Target, a carrier domain-containing protein: MTSKSARFEEILTIIQNIIADMTGNEIEDVDPQYNLEDDLGITEIDFKRILKTINSYFNIELNHKEISEEIETVTELTILVQDESELG

Starting nanobody: QVQLQESGGGLVQAGGSLRLSCAASGTTISGSMNGWYRQAPGKEREFVATIFRNGNIVYADSVKGRFTISRDNAKNTVYLQMNSLKPEDTAVYYCAVFEVSENARFYWGQGTQVTVSS

Co-folded model of the target and the binder:
């Protein structure tokens, strides 16, 4: 396993690209500190699609119902994905 | 039915090059995210490269500057050009296509072996 910082940046870049692809935003506009709903306009339907893509990409099983109340930002999503990918 | 067929793997000496191909049927690669993953014996599968629908490309740090992902939409085929190969690149390489239809499905090929000897 590479350093946690290097792994975080790798995951963040992937998540930013997934979000941009799914929402039509430019990658440069997907700021890590942005709120998924308030800043990026991600709806519940969009979020389900984004999570399904992330789950397949990283071979993990994040559940929308379990996490939607706990994460708000791109960074928080990235941390969750890193933690899940390292625990499995 | 989506089917992915990888080819181009083989045995190569360190410093050499290989080009992997992934022919897709049952989906259009230009309307999908396309990627390559690899898995070495005893290790977890790791992402290698992804090309997104908007054309953005992401590489794993371990392959940046040495590998290039591309696609030929007319042939419905994704490529991975691998240069300056190292023994650490030895793995089974898998093509992946994320179909962005209403059901959002991720498809995998059966894999092609790449072996890099010193």
């Amino acid at each position: 396993m590479t350093s946690k910082s290097a792994r975080f940046e790798e995951i963040l870049t992937i998540i930013q690209n997934i979000i941009a692809d799914m929402t039509g935003n430019e990658i440069e506009d997907v700021d890590p500190q942005y709120n998924l709903e308030d800043d990026l306009g991600i709806t519940e339907i969009d979020f389900k699609r984004i999570l399904k893509t992330i789950n397949s990409y990283f071979n993990i099983e994040l559940n929308h119902k379990e996490i939607s109340e706990e994460i708000e930002t791109v960074t928080e999503l990235t941390i969750l994905v890193q933690d899940e990918s390292e625990l499995g | 039915q989506v089917q992915l067929q990888e080819s181009g793997g083989g045995l190569v000496q360190a410093g050499g090059s290989l080009r992997l191909s992934c022919a897709a049927s049952g989906t259009t690669i230009s309307g999908s995210m396309n990627g390559w993953y690899r898995q070495a014996p005893g290790k977890e599968r790791e992402f290698v490269a992804t090309i997104f629908r908007n054309g953005n490309i992401v590489y794993a740090d371990s392959v940046k500057g040495r590998f290039t992902i591309s696609r030929d939409n007319a042939k419905n085929t994704v490529y991975l050009q691998m240069n300056s190969l190292k023994p650490e690149d030895t793995a089974v390489y898998y093509c992946a296509v994320f179909e962005v239809s209403e059901n959002a499905r991720f498809y995998w090929g059966q894999g092609t072996q790449v072996t890099v000897s010193s």

The site is a mostly helical face of the target. It includes nonpolar I14, I18 and M22, aromatic Y57, polar N17, T53 and S56, acidic D21, and basic R49 and K52. Both chains are numbered sequentially, with no antibody numbering scheme. All structures and binding effects here are computed, and none is measured. Each step mutates the baseline, the best design so far.

Step 1. With M33I in CDR1, the binder's predicted hold on the target is about unchanged. Methionine packs against target D21 and T53, while the shorter, branched isoleucine keeps only D21. Binder Y37 also loses its hydrogen bond to the backbone of target Y57. These losses appear to cost little, and the baseline keeps M33.

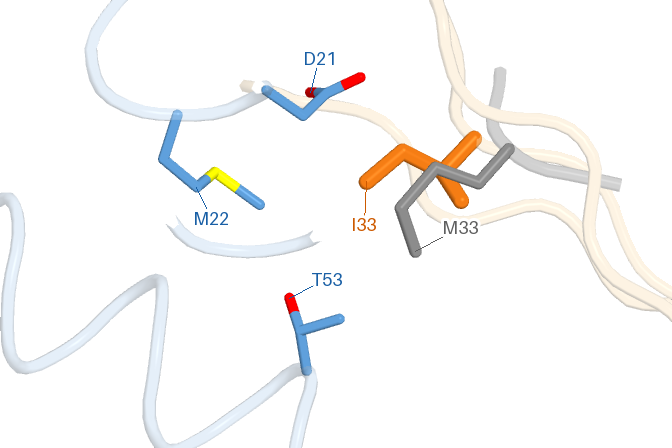
M33I near target D21, M22 and T53, with the old side chain gray, the new one orange and the target's residues blue. Throughout, dashed lines are the polar contacts of just the one model drawn; the text follows the consensus of the predictions, so the two can differ.

Step 2. Carrying F52N in CDR2 and F98I in CDR3, the binder forms a weaker predicted interaction than the baseline. Binder F52 lies against target N17, I18 and D21, and F98 against target M22 and T53. The variant has no reliable pose. Losing both rings may remove too much packing surface, but the mutations cannot be judged separately. Both are dropped.

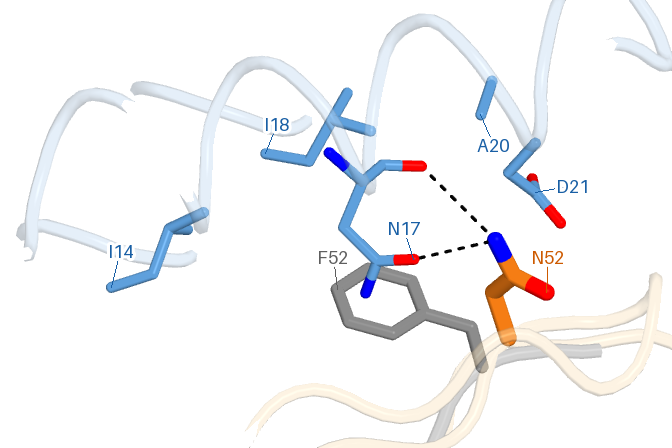
F52N near target I14, N17, I18 and D21.

Step 3. F52Y and F98L, placed together in the baseline, shift predicted binding unfavorably. Tyrosine adds a hydroxyl to the ring beside target I18, and leucine puts a smaller hydrophobic group by target M22 and T53. The model cannot place this variant with confidence, so the cause stays open and the pair is discarded.

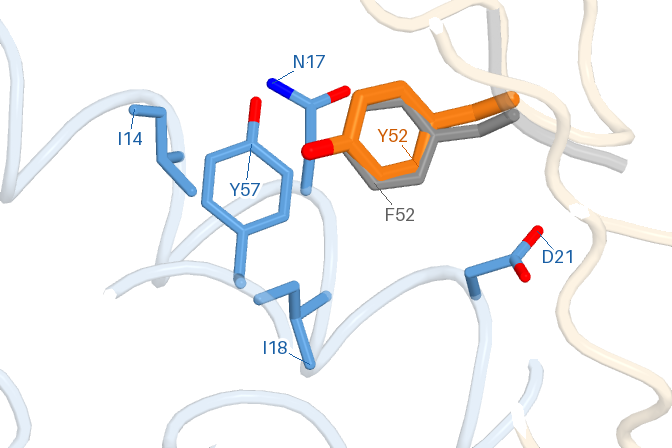
F52Y near target I14, N17, I18, D21 and Y57.

Step 4. The model says F98E leaves the interface about as strong as before. Glutamate gives up the ring's packing on target M22, but still packs on target T53 and hydrogen bonds to it. Binder R53 loses its backbone hydrogen bond to target D21. The new polar contact may offset these losses, and F98 stays.

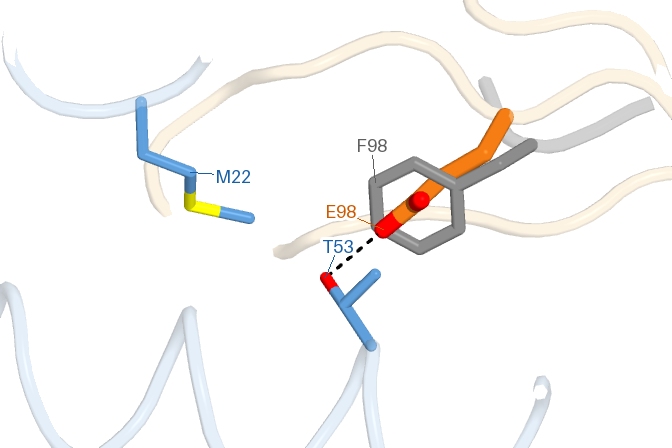
F98E near target M22 and T53.

Step 5. With F98N, the predicted hold loosens, and no dependable pose emerges. Polarity alone is an unlikely cause, since glutamate is tolerated. Asparagine is shorter and may neither replace the ring's packing nor reach the hydroxyl of target T53. The baseline stands.

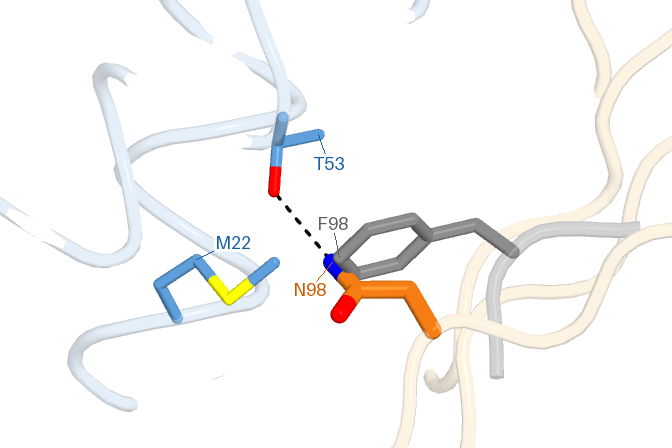
F98N near target M22 and T53.

Step 6. Carrying F52R, the binder is predicted to interact more weakly than the baseline. Arginine could in principle pair with target D21, but it replaces a flat, nonpolar ring that also covers target N17 and I18. Its placement is uncertain. The patch plausibly suits the ring better than a flexible charge, and F52 remains.

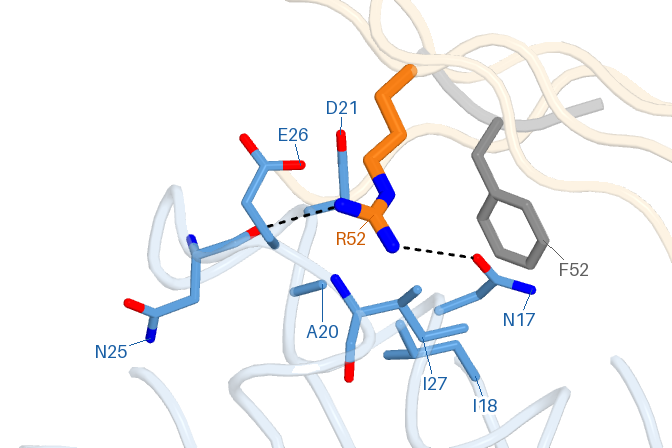
F52R near target N17, I18, A20 and D21.

Step 7. M33R, placed in the baseline, shifts predicted binding sharply for the worse. No trustworthy pose shows what becomes of methionine's contacts with target D21 and T53. Since isoleucine is tolerated on this baseline, the inference is that a long, charged side chain fits poorly here, even with an acid nearby. The mutation is dropped.

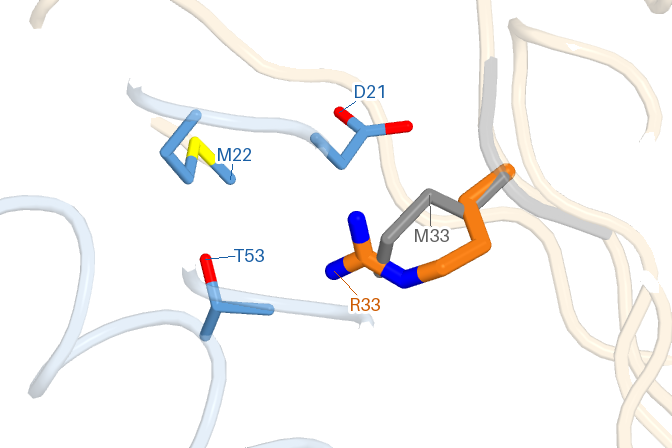
M33R, laid onto the earlier design's pose, near target D21, M22 and T53.

Step 8. The model says F106Q in CDR3 greatly strengthens the interface. Phenylalanine only packs on target S56, whereas the glutamine amide hydrogen bonds to that residue's backbone, a likely better match for a polar spot.

Other contacts move too. Binder F52 gains target I14, F98 gains target Y57, and Y37 moves its hydrogen bond from the backbone of Y57 to the side chain. Binder M33 leaves target D21, and F47 leaves Y57. The gain may owe as much to this resettling as to the new bond. F106Q enters the baseline.

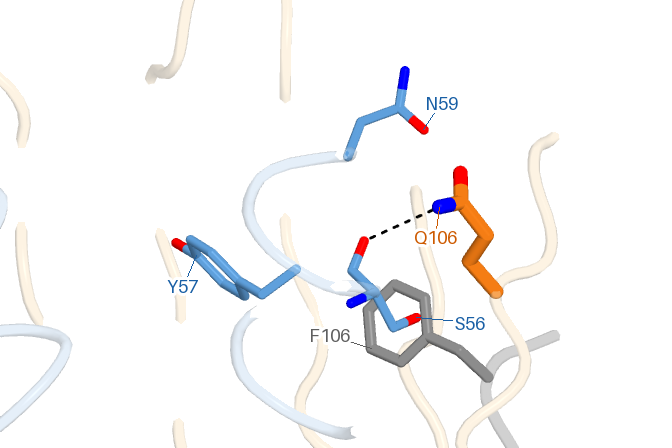
F106Q near target S56, Y57 and N59.

Step 9. With A104I in CDR3, the predicted hold loosens greatly. Alanine packs on target K52, and its backbone hydrogen bonds to target S56. The variant yields no credible pose. The larger, branched side chain may lack room in the loop as it now sits, with F98 still present. A104 stays.

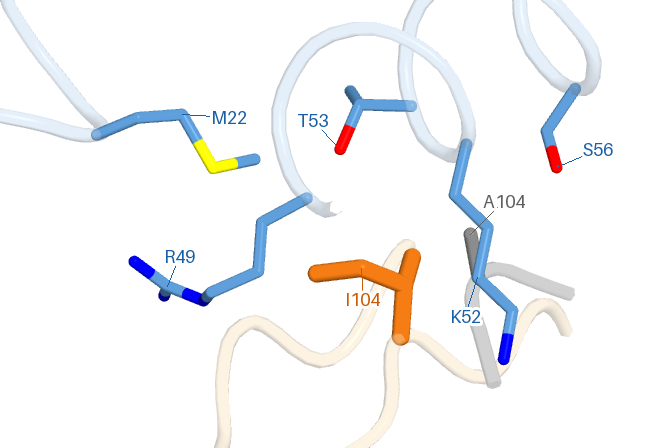
A104I near target R49, K52, T53 and S56.

Step 10. Carrying V100L in CDR3, the binder forms a far weaker predicted interaction than the baseline. Valine packs on target M22, and leucine is also hydrophobic but reaches farther. The pose is unresolved, so a tight fit that favors the compact side chain is only an inference. V100 is retained.

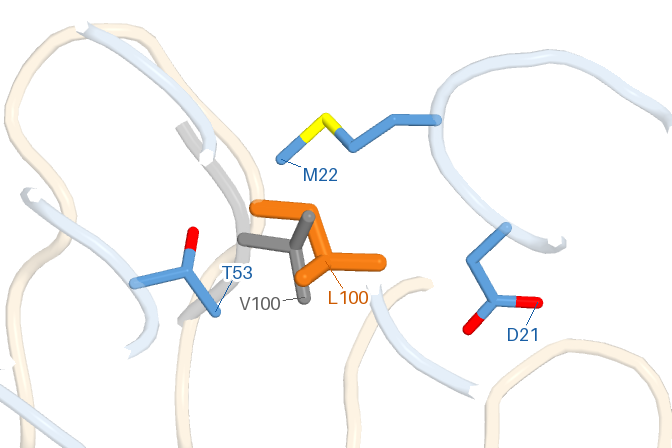
V100L near target D21, M22 and T53.

Step 11. R53K in CDR2 and Q106Y, placed together in the baseline, shift predicted binding very unfavorably. Binder R53 packs on target D21 and forms a salt bridge with it, while Q106 bonds to the backbone of target S56. Lysine keeps the charge with a different geometry, and tyrosine puts a ring back at 106. With two mutations and no firm pose, neither can be singled out, and neither is kept.

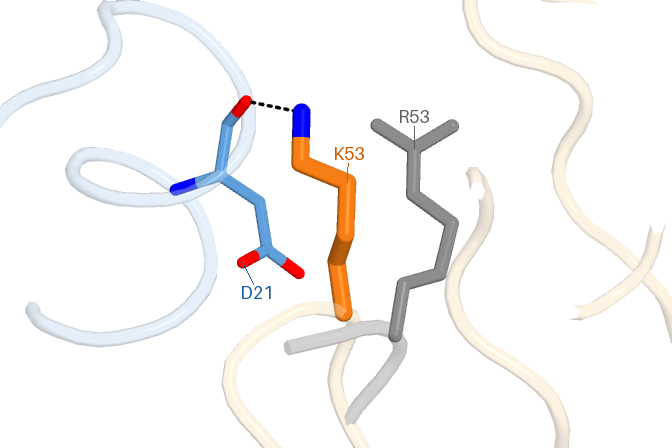
R53K near target D21.

Step 12. The model says R53I strengthens the interface. The salt bridge to target D21 disappears, but isoleucine still packs there and its backbone now hydrogen bonds to D21. Neighboring binder N54 gains hydrogen bonds to target N17 and D21, and M33 trades target T53 for I18. A closer fit of the CDR2 loop seems to be worth more than the charge pair. R53I joins the baseline.

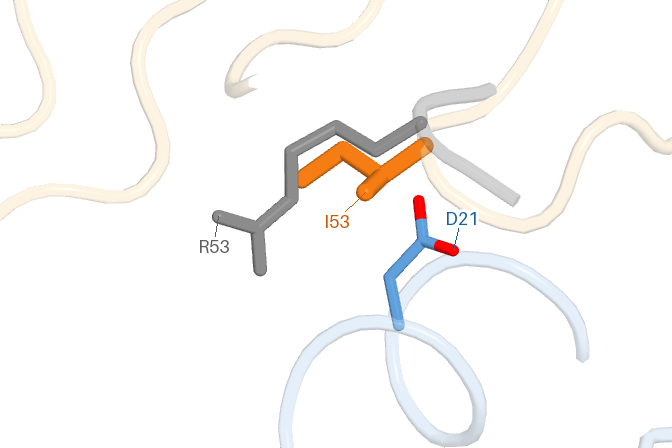
R53I near target D21.

Step 13. With M33I on this newer baseline, the predicted hold loosens. Methionine now packs on target I18, and isoleucine only grazes I18 and D21. Binder F52 gains I18, and Y37 and F47 regain contacts with target Y57, but F47 loses target E10 and Q106 loses its bond to target S56. The mutation is neutral in step 1, so methionine's reach seems to matter more in this arrangement. M33 stays.

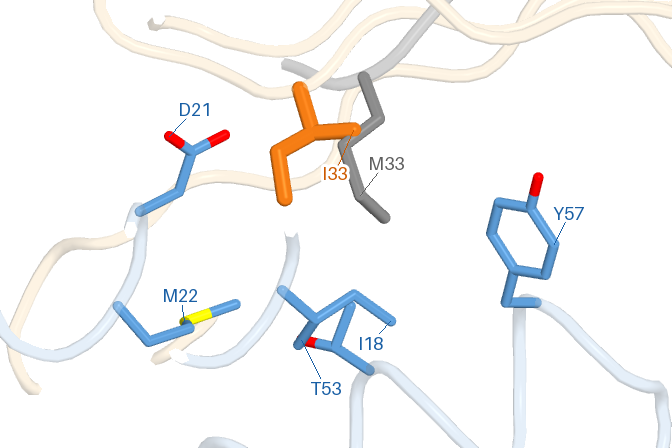
M33I near target I18, D21, M22 and T53.

Step 14. Carrying N54K in CDR2, the binder forms a stronger predicted interaction than the baseline. Asparagine's side chain hydrogen bonds to target N17 and D21. Lysine gives up those bonds, reaches the backbone of target A20 and T23, and adds packing on A20. The packing on D21 and the binder's backbone bond to it persist.

Carbonyls where a helix ends are often free to accept hydrogen bonds, which may explain why a long, positively charged donor suits this spot. N54K is carried forward.

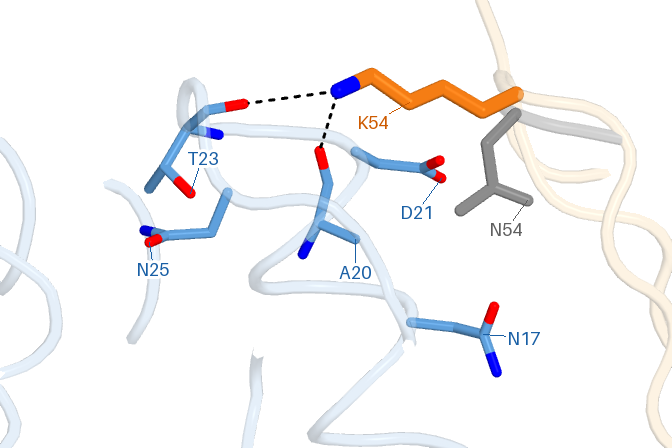
N54K near target N17, A20, D21, T23 and N25.

Step 15. F98L and A104I, placed together in the baseline, shift predicted binding favorably. Binder F98 packs on target Y57, and leucine covers both Y57 and target T53. Isoleucine at 104 loses alanine's backbone bond to target S56, but extends the packing from target K52 to R49 and T53. Binder M33 regains target D21 and T53, and T50 gains packing on Y57. The side-chain hydrogen bonds from binder Y37 and Q106 are lost.

A104I alone is strongly unfavorable in step 9. The smaller residue at 98 may make room for it, although CDR2 has also changed since then. Neither mutation can take the credit alone, and both enter the baseline.

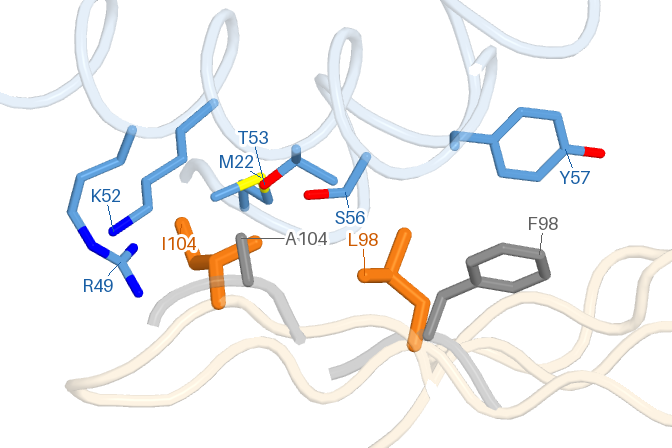
A104I and F98L near target R49, K52, T53, S56 and Y57.

Step 16. The model says F52M with S101I in CDR3 greatly weakens the interface. Binder F52 packs on target I14, N17 and D21, while methionine touches N17 and I18. The backbone of binder S101 hydrogen bonds to target R49, which isoleucine merely brushes.

Binder M33 moves from target D21 and T53 to Y57, and T50 loses its packing on Y57. New contacts from binder Y37 to Y57 and V58 to I14 apparently do not compensate. Either mutation could be responsible, and both are dropped.

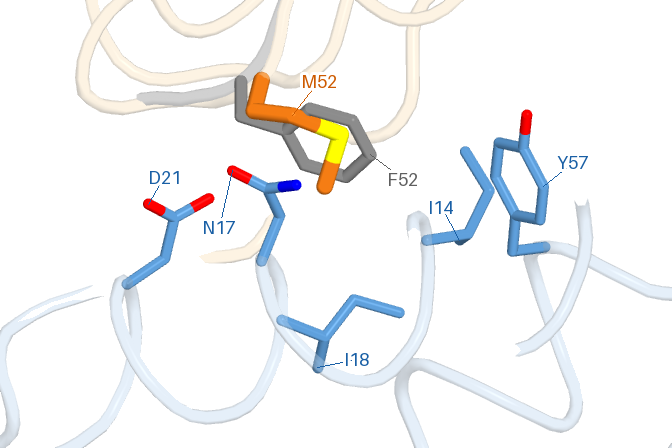
F52M near target I14, N17, I18, D21 and Y57.

Step 17. With F52Y alone, the predicted hold loosens greatly. Tyrosine keeps target N17 and D21 but loses I14. Binder F47 loses target E10 and T50 loses its packing on target Y57, while V100 gains a backbone bond to target R49. The added hydroxyl finds no hydrogen-bond partner on the target and probably displaces the ring from nonpolar I14. This may also account for step 3. F52 stays.

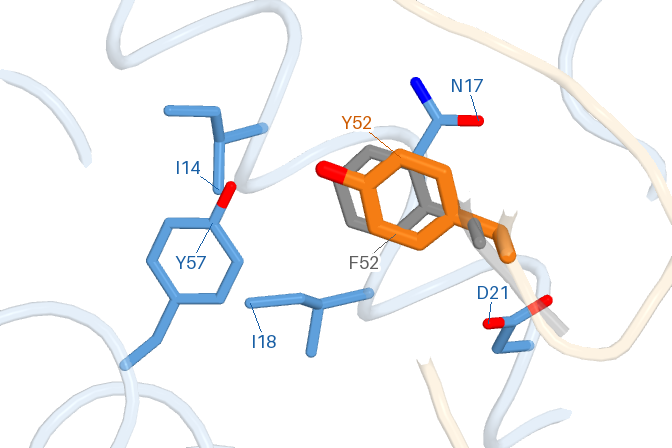
F52Y near target I14, N17, I18, D21 and Y57.

Step 18. Carrying L98H, the binder forms a weaker predicted interaction than the baseline. Histidine keeps leucine's packing on target Y57 but not on target T53. Binder M33 loses target D21 and T53, and K54 loses its bond to target T23. Binder V100 and Q106 gain hydrogen bonds to target R49 and S56, respectively, yet the lost contacts around T53 and D21 seem to count for more. L98 is retained.

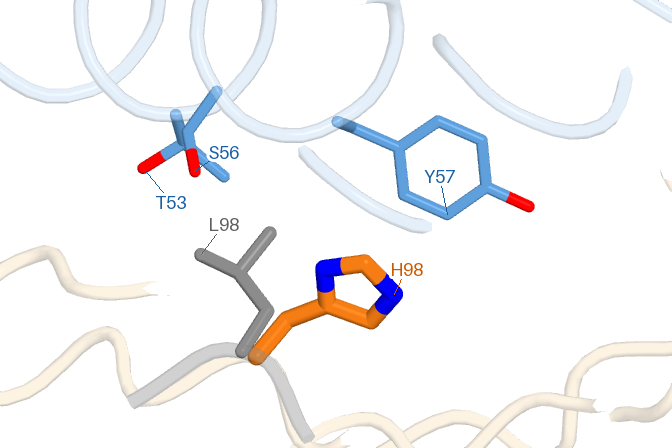
L98H near target T53, S56 and Y57.

The best design is the baseline from step 15, carrying R53I, N54K, F98L, A104I and F106Q. Its interface is modelled with confidence, and it is predicted to bind far better than the start.

Final nanobody: QVQLQESGGGLVQAGGSLRLSCAASGTTISGSMNGWYRQAPGKEREFVATIFIKGNIVYADSVKGRFTISRDNAKNTVYLQMNSLKPEDTAVYYCAVLEVSENIRQYWGQGTQVTVSS

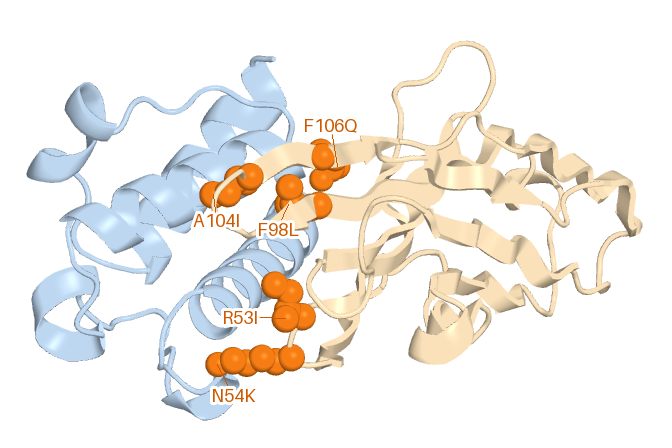
The whole final complex, with the target pale blue, the binder pale orange and the side chains that differ from the start as orange spheres.

The predictions favor a binder that packs closely on this helical face and holds target D21 through the CDR2 backbone. Binder position 52 prefers phenylalanine, lying across target I14, N17 and D21. Isoleucine at 53 and lysine at 54 anchor that loop, with the lysine reaching the backbone of target A20 and T23. Flexible methionine at 33 spans target I18, D21 and T53.

In CDR3, the predictions favor compact valine at 100 against target M22, and leucine at 98 together with isoleucine at 104 around target T53. Glutamine is preferred to phenylalanine at 106, although its hydrogen bond does not survive in the best design. Unmutated binder residues complete the modelled interface: F47 on target E10 and I14, T50 on Y57, N56 on N17, V58 on T13 and S101 on R49.

The predictions argue against arginine at binder positions 33 and 52, tyrosine at 52, leucine at 100, and asparagine or histidine at 98. They do not require a salt bridge to target D21. They also caution against judging a mutation on one baseline only, since the effects of M33I and A104I depend on the residues that accompany them.